# Mutating a minibinder against the flagellar protein FlbT

The target was the flagellar protein FlbT from Hydrogenophilales.

Target sequence: MPLRLTLRPREKFFLNGAVVVNGETRAELTLLNDAAILREKDILSEAAVDTVCKQVYFLVQLIYIDPRNLADYQAKLGEALAHVAQSIPAAMSDLEQIRVSISEGDYYHALKIARKLISIERELLDHAE

Starting minibinder: NEEEEDEEVEVEVIMRLRIGDRLYEKRYDGKYRAGYIKSPEHGRALLEFYYLALKAPEDEDDDITFTTEVIPR

Predicted complex (target, then binder):
């Protein structure tokens, strides 16, 4: 599964445990096999976790960067997913996709779905006004 | 216990991040076996340091170091 990245001059990103900085010119990279990648925009700090959907994203993010400790994160993730199911029944398909993606080791896909949940939650909160 | 097996060793983990003249440090307990750190604190510490490193000012990019030390009990 090739992943293509376009990097701006001096852009920093996380790659498999390393923080990498691009040089002075635009670069294009193609990753030929699986790697954990986060850009600054993708990181949700713990201090920013203030909803149950953000809690799901945070836990999937931990699994993504630290899969050797999956078992420690999985119980908390199960609890958070259950809370989302109670709060946002319309998200059930997305929650199941997160569970399946985690079981298959596709943590990047699980992270993308978890990002979608945050957007759904935000829309629901905006309409409840 | 009488049987000798590969055992997890109790450890203290020390993560350090230096950005220019600033030093950040996280210490937490865990277990260590075969190059693997087992602790629920590990991912949280990694994520915080990645966040700090990525947010560092551009003029400090060449002055970032990140280390992890594992110290047996």

All structures and binding effects described here were computed, and none was measured.

## p.Lys55Asn

Predicted affinity fell with p.Lys55Asn, relative to the starting design. Lys55, in the binder's first helix, had rested against target Glu40 and formed a salt bridge with it. Asparagine stayed in contact, but it is shorter and uncharged, and the lost bridge may explain the drop.

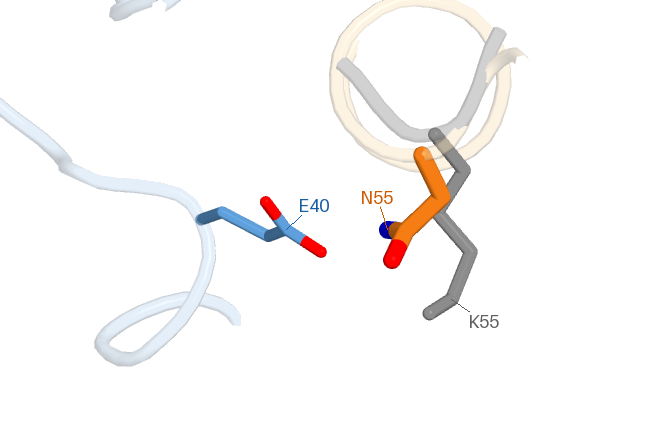
The p.Lys55Asn mutation beside target Glu40, with the old side chain gray, the new one orange and target residues blue. Only one of the repeated predictions is pictured each time, with dashes for its possible hydrogen bonds; the discussion ignores those that don't recur across predictions.

## p.Tyr51Gln

The p.Tyr51Gln mutation was predicted to weaken binding. One turn earlier in the same helix, Tyr51 had covered target Ile43 and Ser45, whereas glutamine reached only Ile43. Binder Lys55 also lost its salt bridge. A flexible, polar side chain probably covered this patch less well than a broad ring.

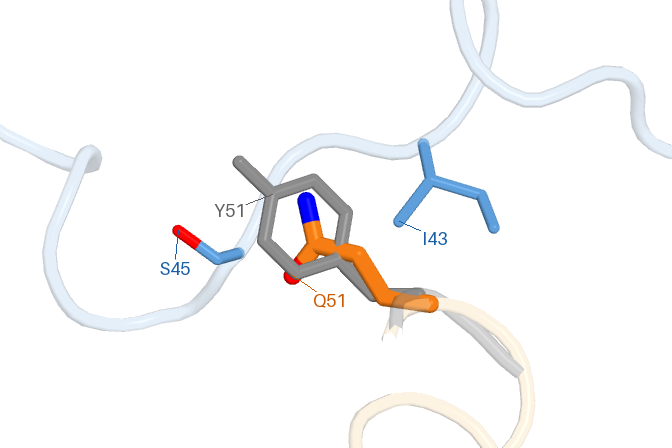
The p.Tyr51Gln mutation with target Ile43 and Ser45.

## p.Leu54Arg

With p.Leu54Arg, predicted affinity fell sharply. Leu54, also in the first helix, had nestled against target Lys12, Phe13 and Glu40. The arginine candidate could not be placed reliably on the target, so its contacts were unknown. A long, charged side chain plausibly did not suit a spot occupied by a compact hydrophobic one.

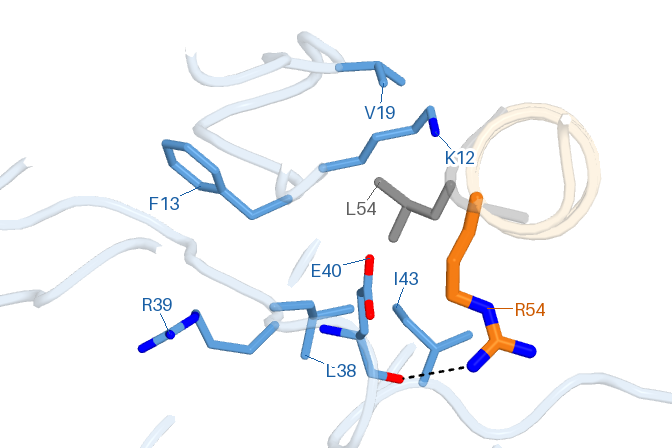
The p.Leu54Arg mutation among target residues including Lys12, Phe13, Glu40 and Ile43.

## p.Lys55Glu

Reversing a charge through p.Lys55Glu was predicted to weaken binding. In place of lysine's salt bridge and packing, glutamate put a negative charge close to target Glu40, which likely repelled it. The starting design remained the running best.

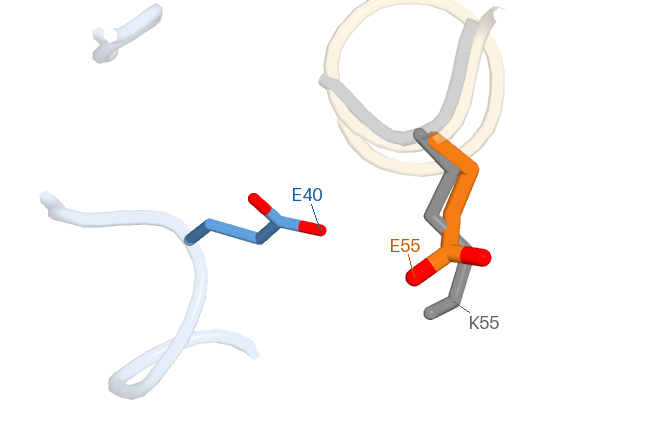
The p.Lys55Glu mutation next to target Glu40.

## p.Leu47Ala

Predicted affinity rose with p.Leu47Ala, and this candidate became the running best. From the first helix, Leu47 had pressed against target Ile43, Phe58, Gln61, Leu62 and Ile65; alanine touched only Phe58. Elsewhere, binder Tyr50 and Phe66 gained contact with target Val19, while binder Lys55 lost its salt bridge. Leucine may have been too bulky, with alanine letting the helix settle more comfortably. Touching more residues does not necessarily mean fitting better.

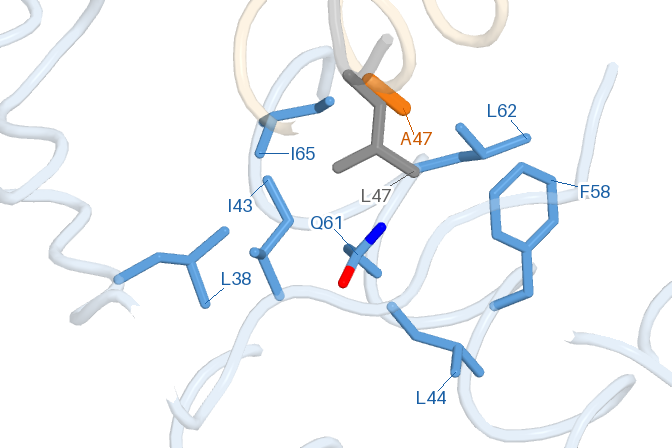
The p.Leu47Ala mutation among target residues including Ile43, Phe58, Gln61, Leu62 and Ile65.

## p.Pro40Asn

Against the new running best, p.Pro40Asn lowered predicted affinity. Both proline and asparagine lay against target Asp72, so the contacts did not explain the result. Proline restricts the backbone, and it may have steadied this binder loop just ahead of the first helix.

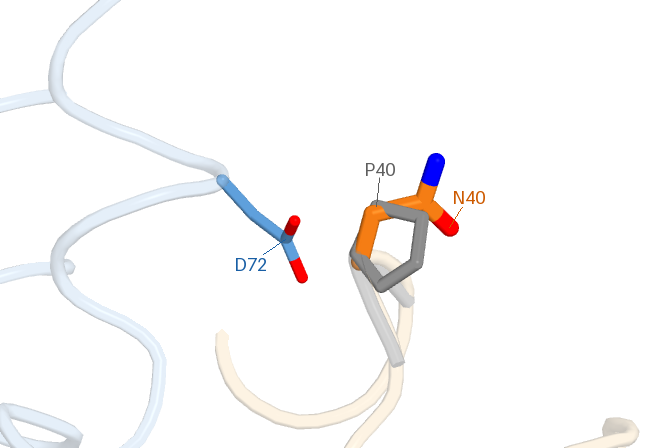
The p.Pro40Asn mutation beside target Asp72.

## p.Asp61Tyr

The next candidate, p.Asp61Tyr, was predicted to weaken binding. Asp61, in the loop after the first helix, had formed salt bridges with target Arg10 and Lys12 and packed against Lys12 and Val21. Tyrosine kept only the Lys12 packing. Binder Glu58 picked up a bridge to Arg10, but that apparently could not replace a carboxylate placed to meet both positive charges.

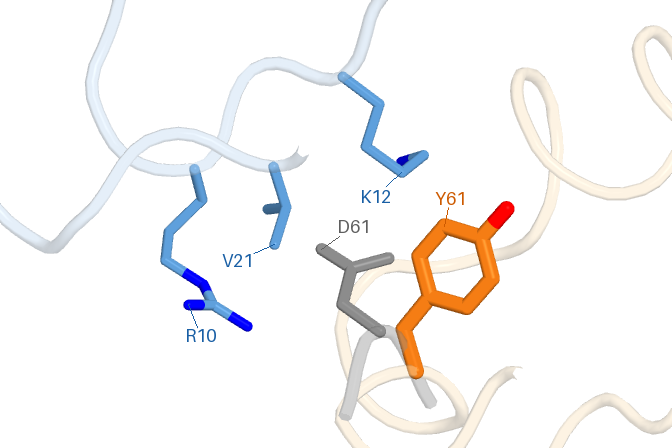
The p.Asp61Tyr mutation with target Arg10, Lys12 and Val21.

## p.Lys38Ile

Predicted affinity hardly moved with p.Lys38Ile, and the running best stood. On the binder's third strand, lysine and isoleucine alike only grazed target Asn69. Binder Lys55 regained its salt bridge to target Glu40 without evident benefit, a hint that the bridge alone was not decisive.

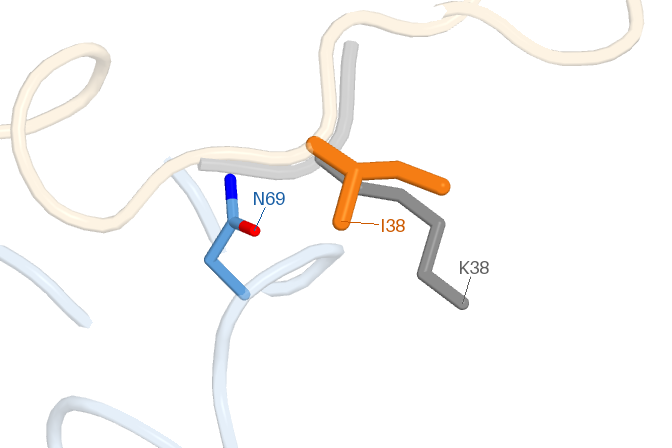
The p.Lys38Ile mutation near target Asn69.

## p.Ala56Ser

The p.Ala56Ser mutation left predicted affinity about the same and was not kept. This loop position retained its backbone hydrogen bond to target Lys12, and serine added another hydrogen bond to that residue. Binder Ala53, however, lost its own backbone bond to Lys12, so the changes may have cancelled.

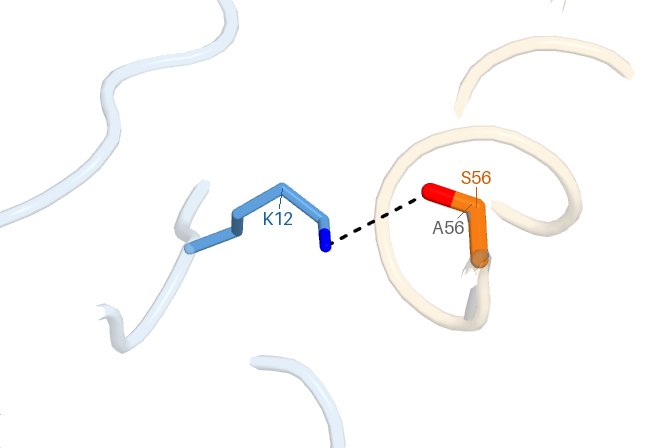
The p.Ala56Ser mutation beside target Lys12.

## p.Leu54Glu

Predicted affinity dropped steeply with p.Leu54Glu. In the running best, Leu54 had packed against target Lys12, Phe13 and Ile43. Glutamate kept Ile43 but left the other two, and lay against the like-charged target Glu40. Binder Tyr50 also lost contact with target Ile65. Since both charge signs had fared badly, the site probably needed a hydrophobic side chain.

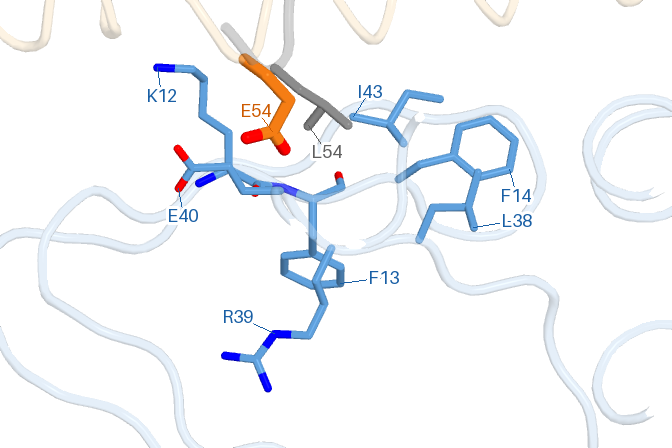
The p.Leu54Glu mutation among target residues including Lys12, Phe13, Glu40 and Ile43.

## p.Tyr51Gly

Removing a side chain with p.Tyr51Gly was predicted to weaken binding greatly. Where tyrosine had covered target Ile43 and Ser45, glycine merely brushed Ile43, and binder Ala47 lost its contact with target Phe58. The missing ring likely left the patch exposed, and glycine may also have loosened the helix.

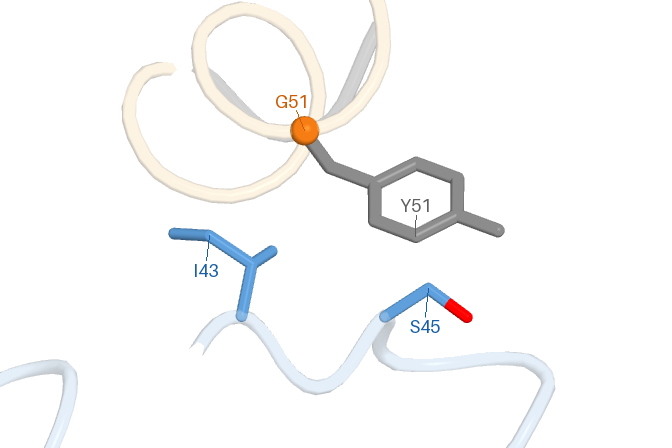
The p.Tyr51Gly mutation with target Ile43 and Ser45.

## p.Tyr36Phe

There was little change in predicted affinity with p.Tyr36Phe, so the running best stayed. Tyr36, on the third strand, had packed against target Arg68 and hydrogen-bonded to it. Phenylalanine lost the bond but kept the packing and also met target Asn69. The ring seemed to matter more here than the hydroxyl.

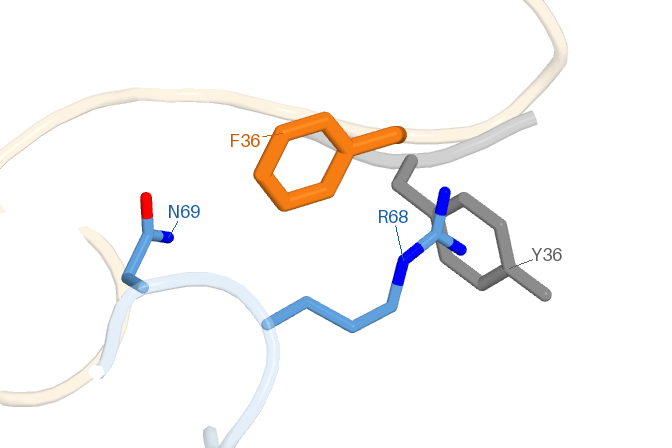
The p.Tyr36Phe mutation with target Arg68 and Asn69.

## p.Ile64Leu

The p.Ile64Leu mutation was predicted to weaken binding. Neither residue, on the binder's fourth strand, made lasting contact with the target. Yet binder Ser39 lost its backbone hydrogen bond to target Asn69, and binder Phe66 left target Val19. The effect was probably indirect: isoleucine's branching near the backbone suits strands and may have helped hold the binder's shape.

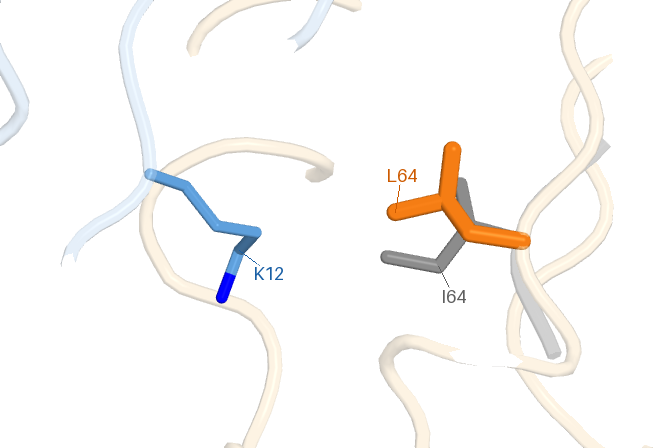
The p.Ile64Leu mutation, shown with target Lys12.

## p.Lys38Tyr

With p.Lys38Tyr, predicted affinity rose, and the mutation joined p.Leu47Ala in the running best. Lysine had only skimmed target Asn69, whereas tyrosine lay against target Arg68. Binder Tyr36 gained a hydrogen bond to target Asp66, though binder Ala53 lost its backbone bond to target Lys12. Aromatic rings pair well with arginine's flat, charged end, which could explain why tyrosine helped where isoleucine had not.

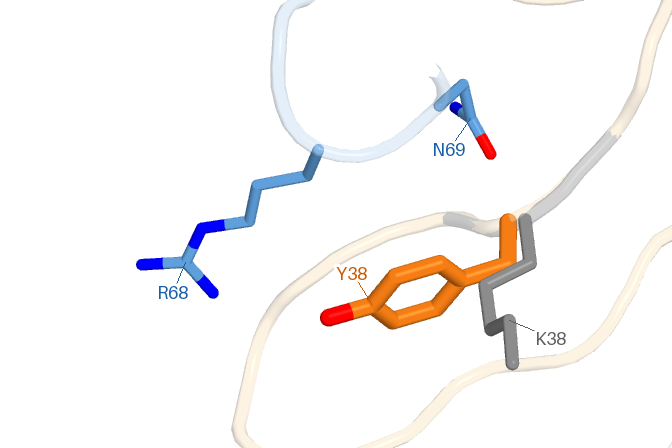
The p.Lys38Tyr mutation with target Arg68 and Asn69.

## p.Tyr38Met

Replacing that tyrosine through p.Tyr38Met made predicted affinity fall. Methionine gave up target Arg68 and only grazed Asn69, as lysine and isoleucine had. Binder Tyr36 lost its bond to target Asp66, and binder Arg44 lost its packing against target Leu62. Together, the variants suggested that a ring, rather than hydrophobicity alone, was what helped.

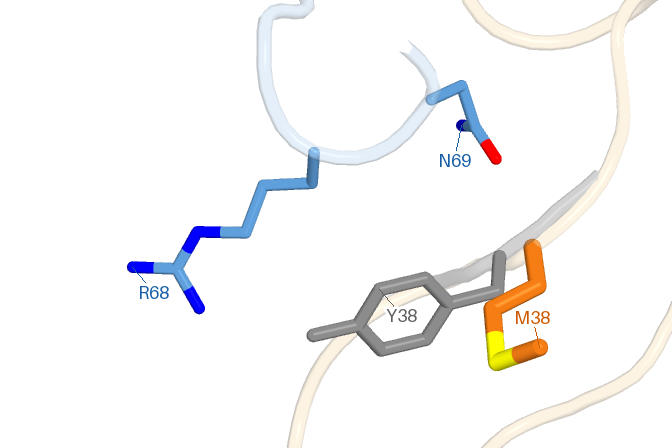
The p.Tyr38Met mutation with target Arg68 and Asn69.

## p.Glu58Asp

Predicted affinity held steady with p.Glu58Asp, which was not carried forward. Both acidic side chains lay against target Arg10 from the loop after the binder's first helix. With charge and contact preserved, the small difference in length apparently mattered little.

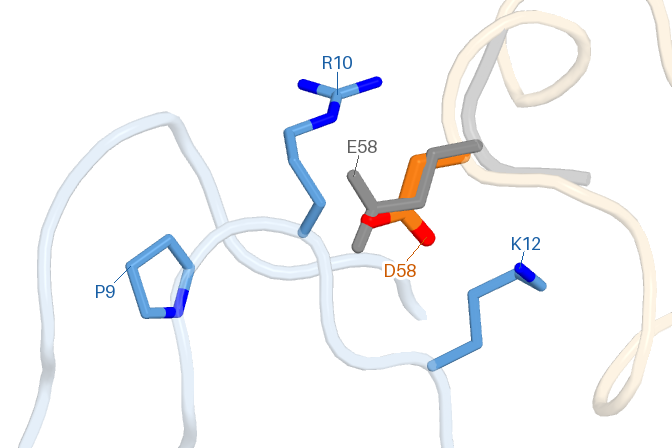
The p.Glu58Asp mutation near target Pro9, Arg10 and Lys12.

## p.Leu46Met

The p.Leu46Met candidate roughly matched the running best in predicted affinity and did not replace it. Leu46, in the first helix, had made only light contact with target Ile65 and Asp66, while methionine packed against both. The fuller contact brought no clear gain, perhaps because ordering a flexible side chain carries its own cost.

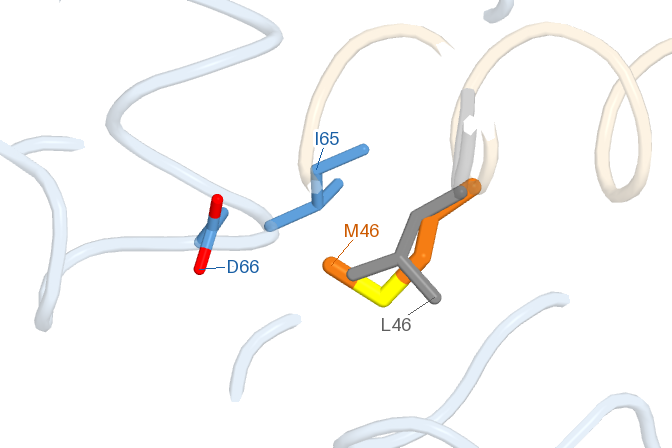
The p.Leu46Met mutation beside target Ile65 and Asp66.

## p.Tyr36Gln

Predicted affinity declined with p.Tyr36Gln. Glutamine still rested against target Arg68 but lacked tyrosine's hydrogen bond to target Asp66. Phenylalanine had been tolerated here earlier, so the missing ring may have been the main cost. That comparison predated Tyr38 and the Asp66 bond, however, so the bond may have counted too.

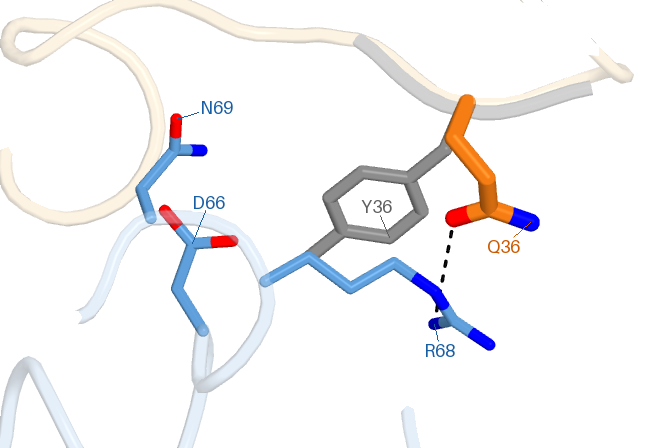
The p.Tyr36Gln mutation with target Asp66, Arg68 and Asn69.

## p.Tyr51Leu

The p.Tyr51Leu mutation was predicted to weaken binding markedly. Leucine contacted target Ile43 and Ser45 just as tyrosine had, although binder Lys55 lost a hydrogen bond to the backbone of target Glu40. These contacts did not readily explain so large a drop. Given that glutamine and glycine had also lost ground, tyrosine's flat shape or its hydroxyl probably mattered.

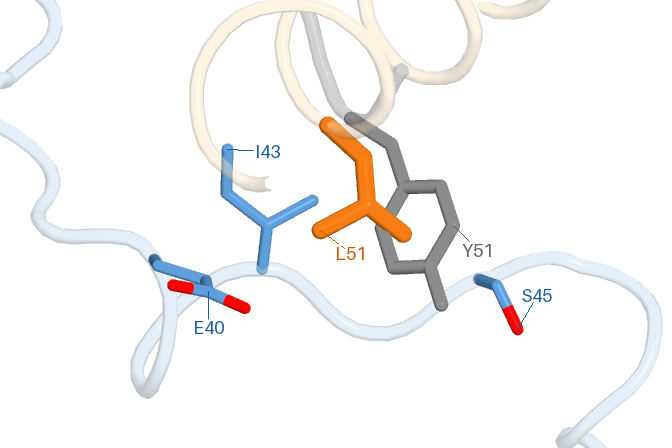
The p.Tyr51Leu mutation with target Glu40, Ile43 and Ser45.

## The design with p.Lys38Tyr and p.Leu47Ala

The best design overall carried p.Lys38Tyr and p.Leu47Ala. Its predicted affinity was far higher than that of the starting design, and its interface was modelled with confidence.

Final minibinder: NEEEEDEEVEVEVIMRLRIGDRLYEKRYDGKYRAGYIYSPEHGRALAEFYYLALKAPEDEDDDITFTTEVIPR

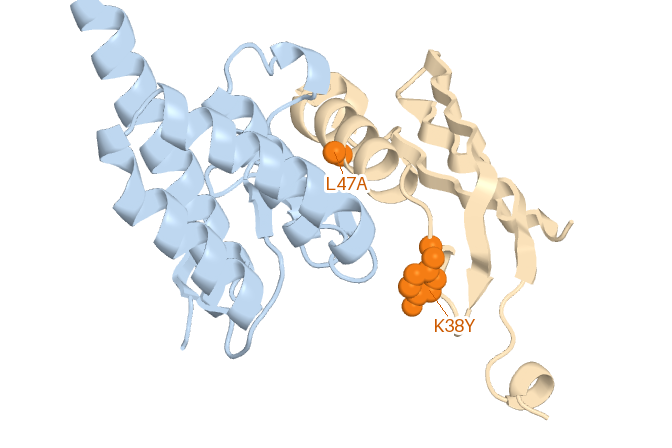
The whole final complex, with the target pale blue, the binder pale orange and the side chains that differ from the start as orange spheres.

## What the predictions favor against FlbT

Along the binder's first helix, the predictions favor a small residue at position 47, where alanine faced target Phe58, tyrosine at 51 over target Ile43 and Ser45, and leucine at 54 against target Lys12, Phe13, Glu40 and Ile43. The largest predicted losses came from putting either charge at 54, or glycine or leucine at 51. Binder Tyr50 and Arg44 also contributed contacts, the latter a salt bridge to target Glu46, but neither was varied.

Around this core, the predictions favor matching the target's charges: lysine at binder position 55 beside target Glu40, and aspartate at 61 by target Arg10 and Lys12. They disfavor an acid or asparagine at 55 and tyrosine at 61, while either acid serves at 58.

On the third strand, the predictions favor aromatic rings at binder positions 36 and 38, both against target Arg68, over glutamine at 36 or methionine at 38. They also favor keeping binder Pro40 and Ile64, which probably support the binder's shape. Above all, they favor side chains that fit the site in size, shape and charge over those that simply add contacts.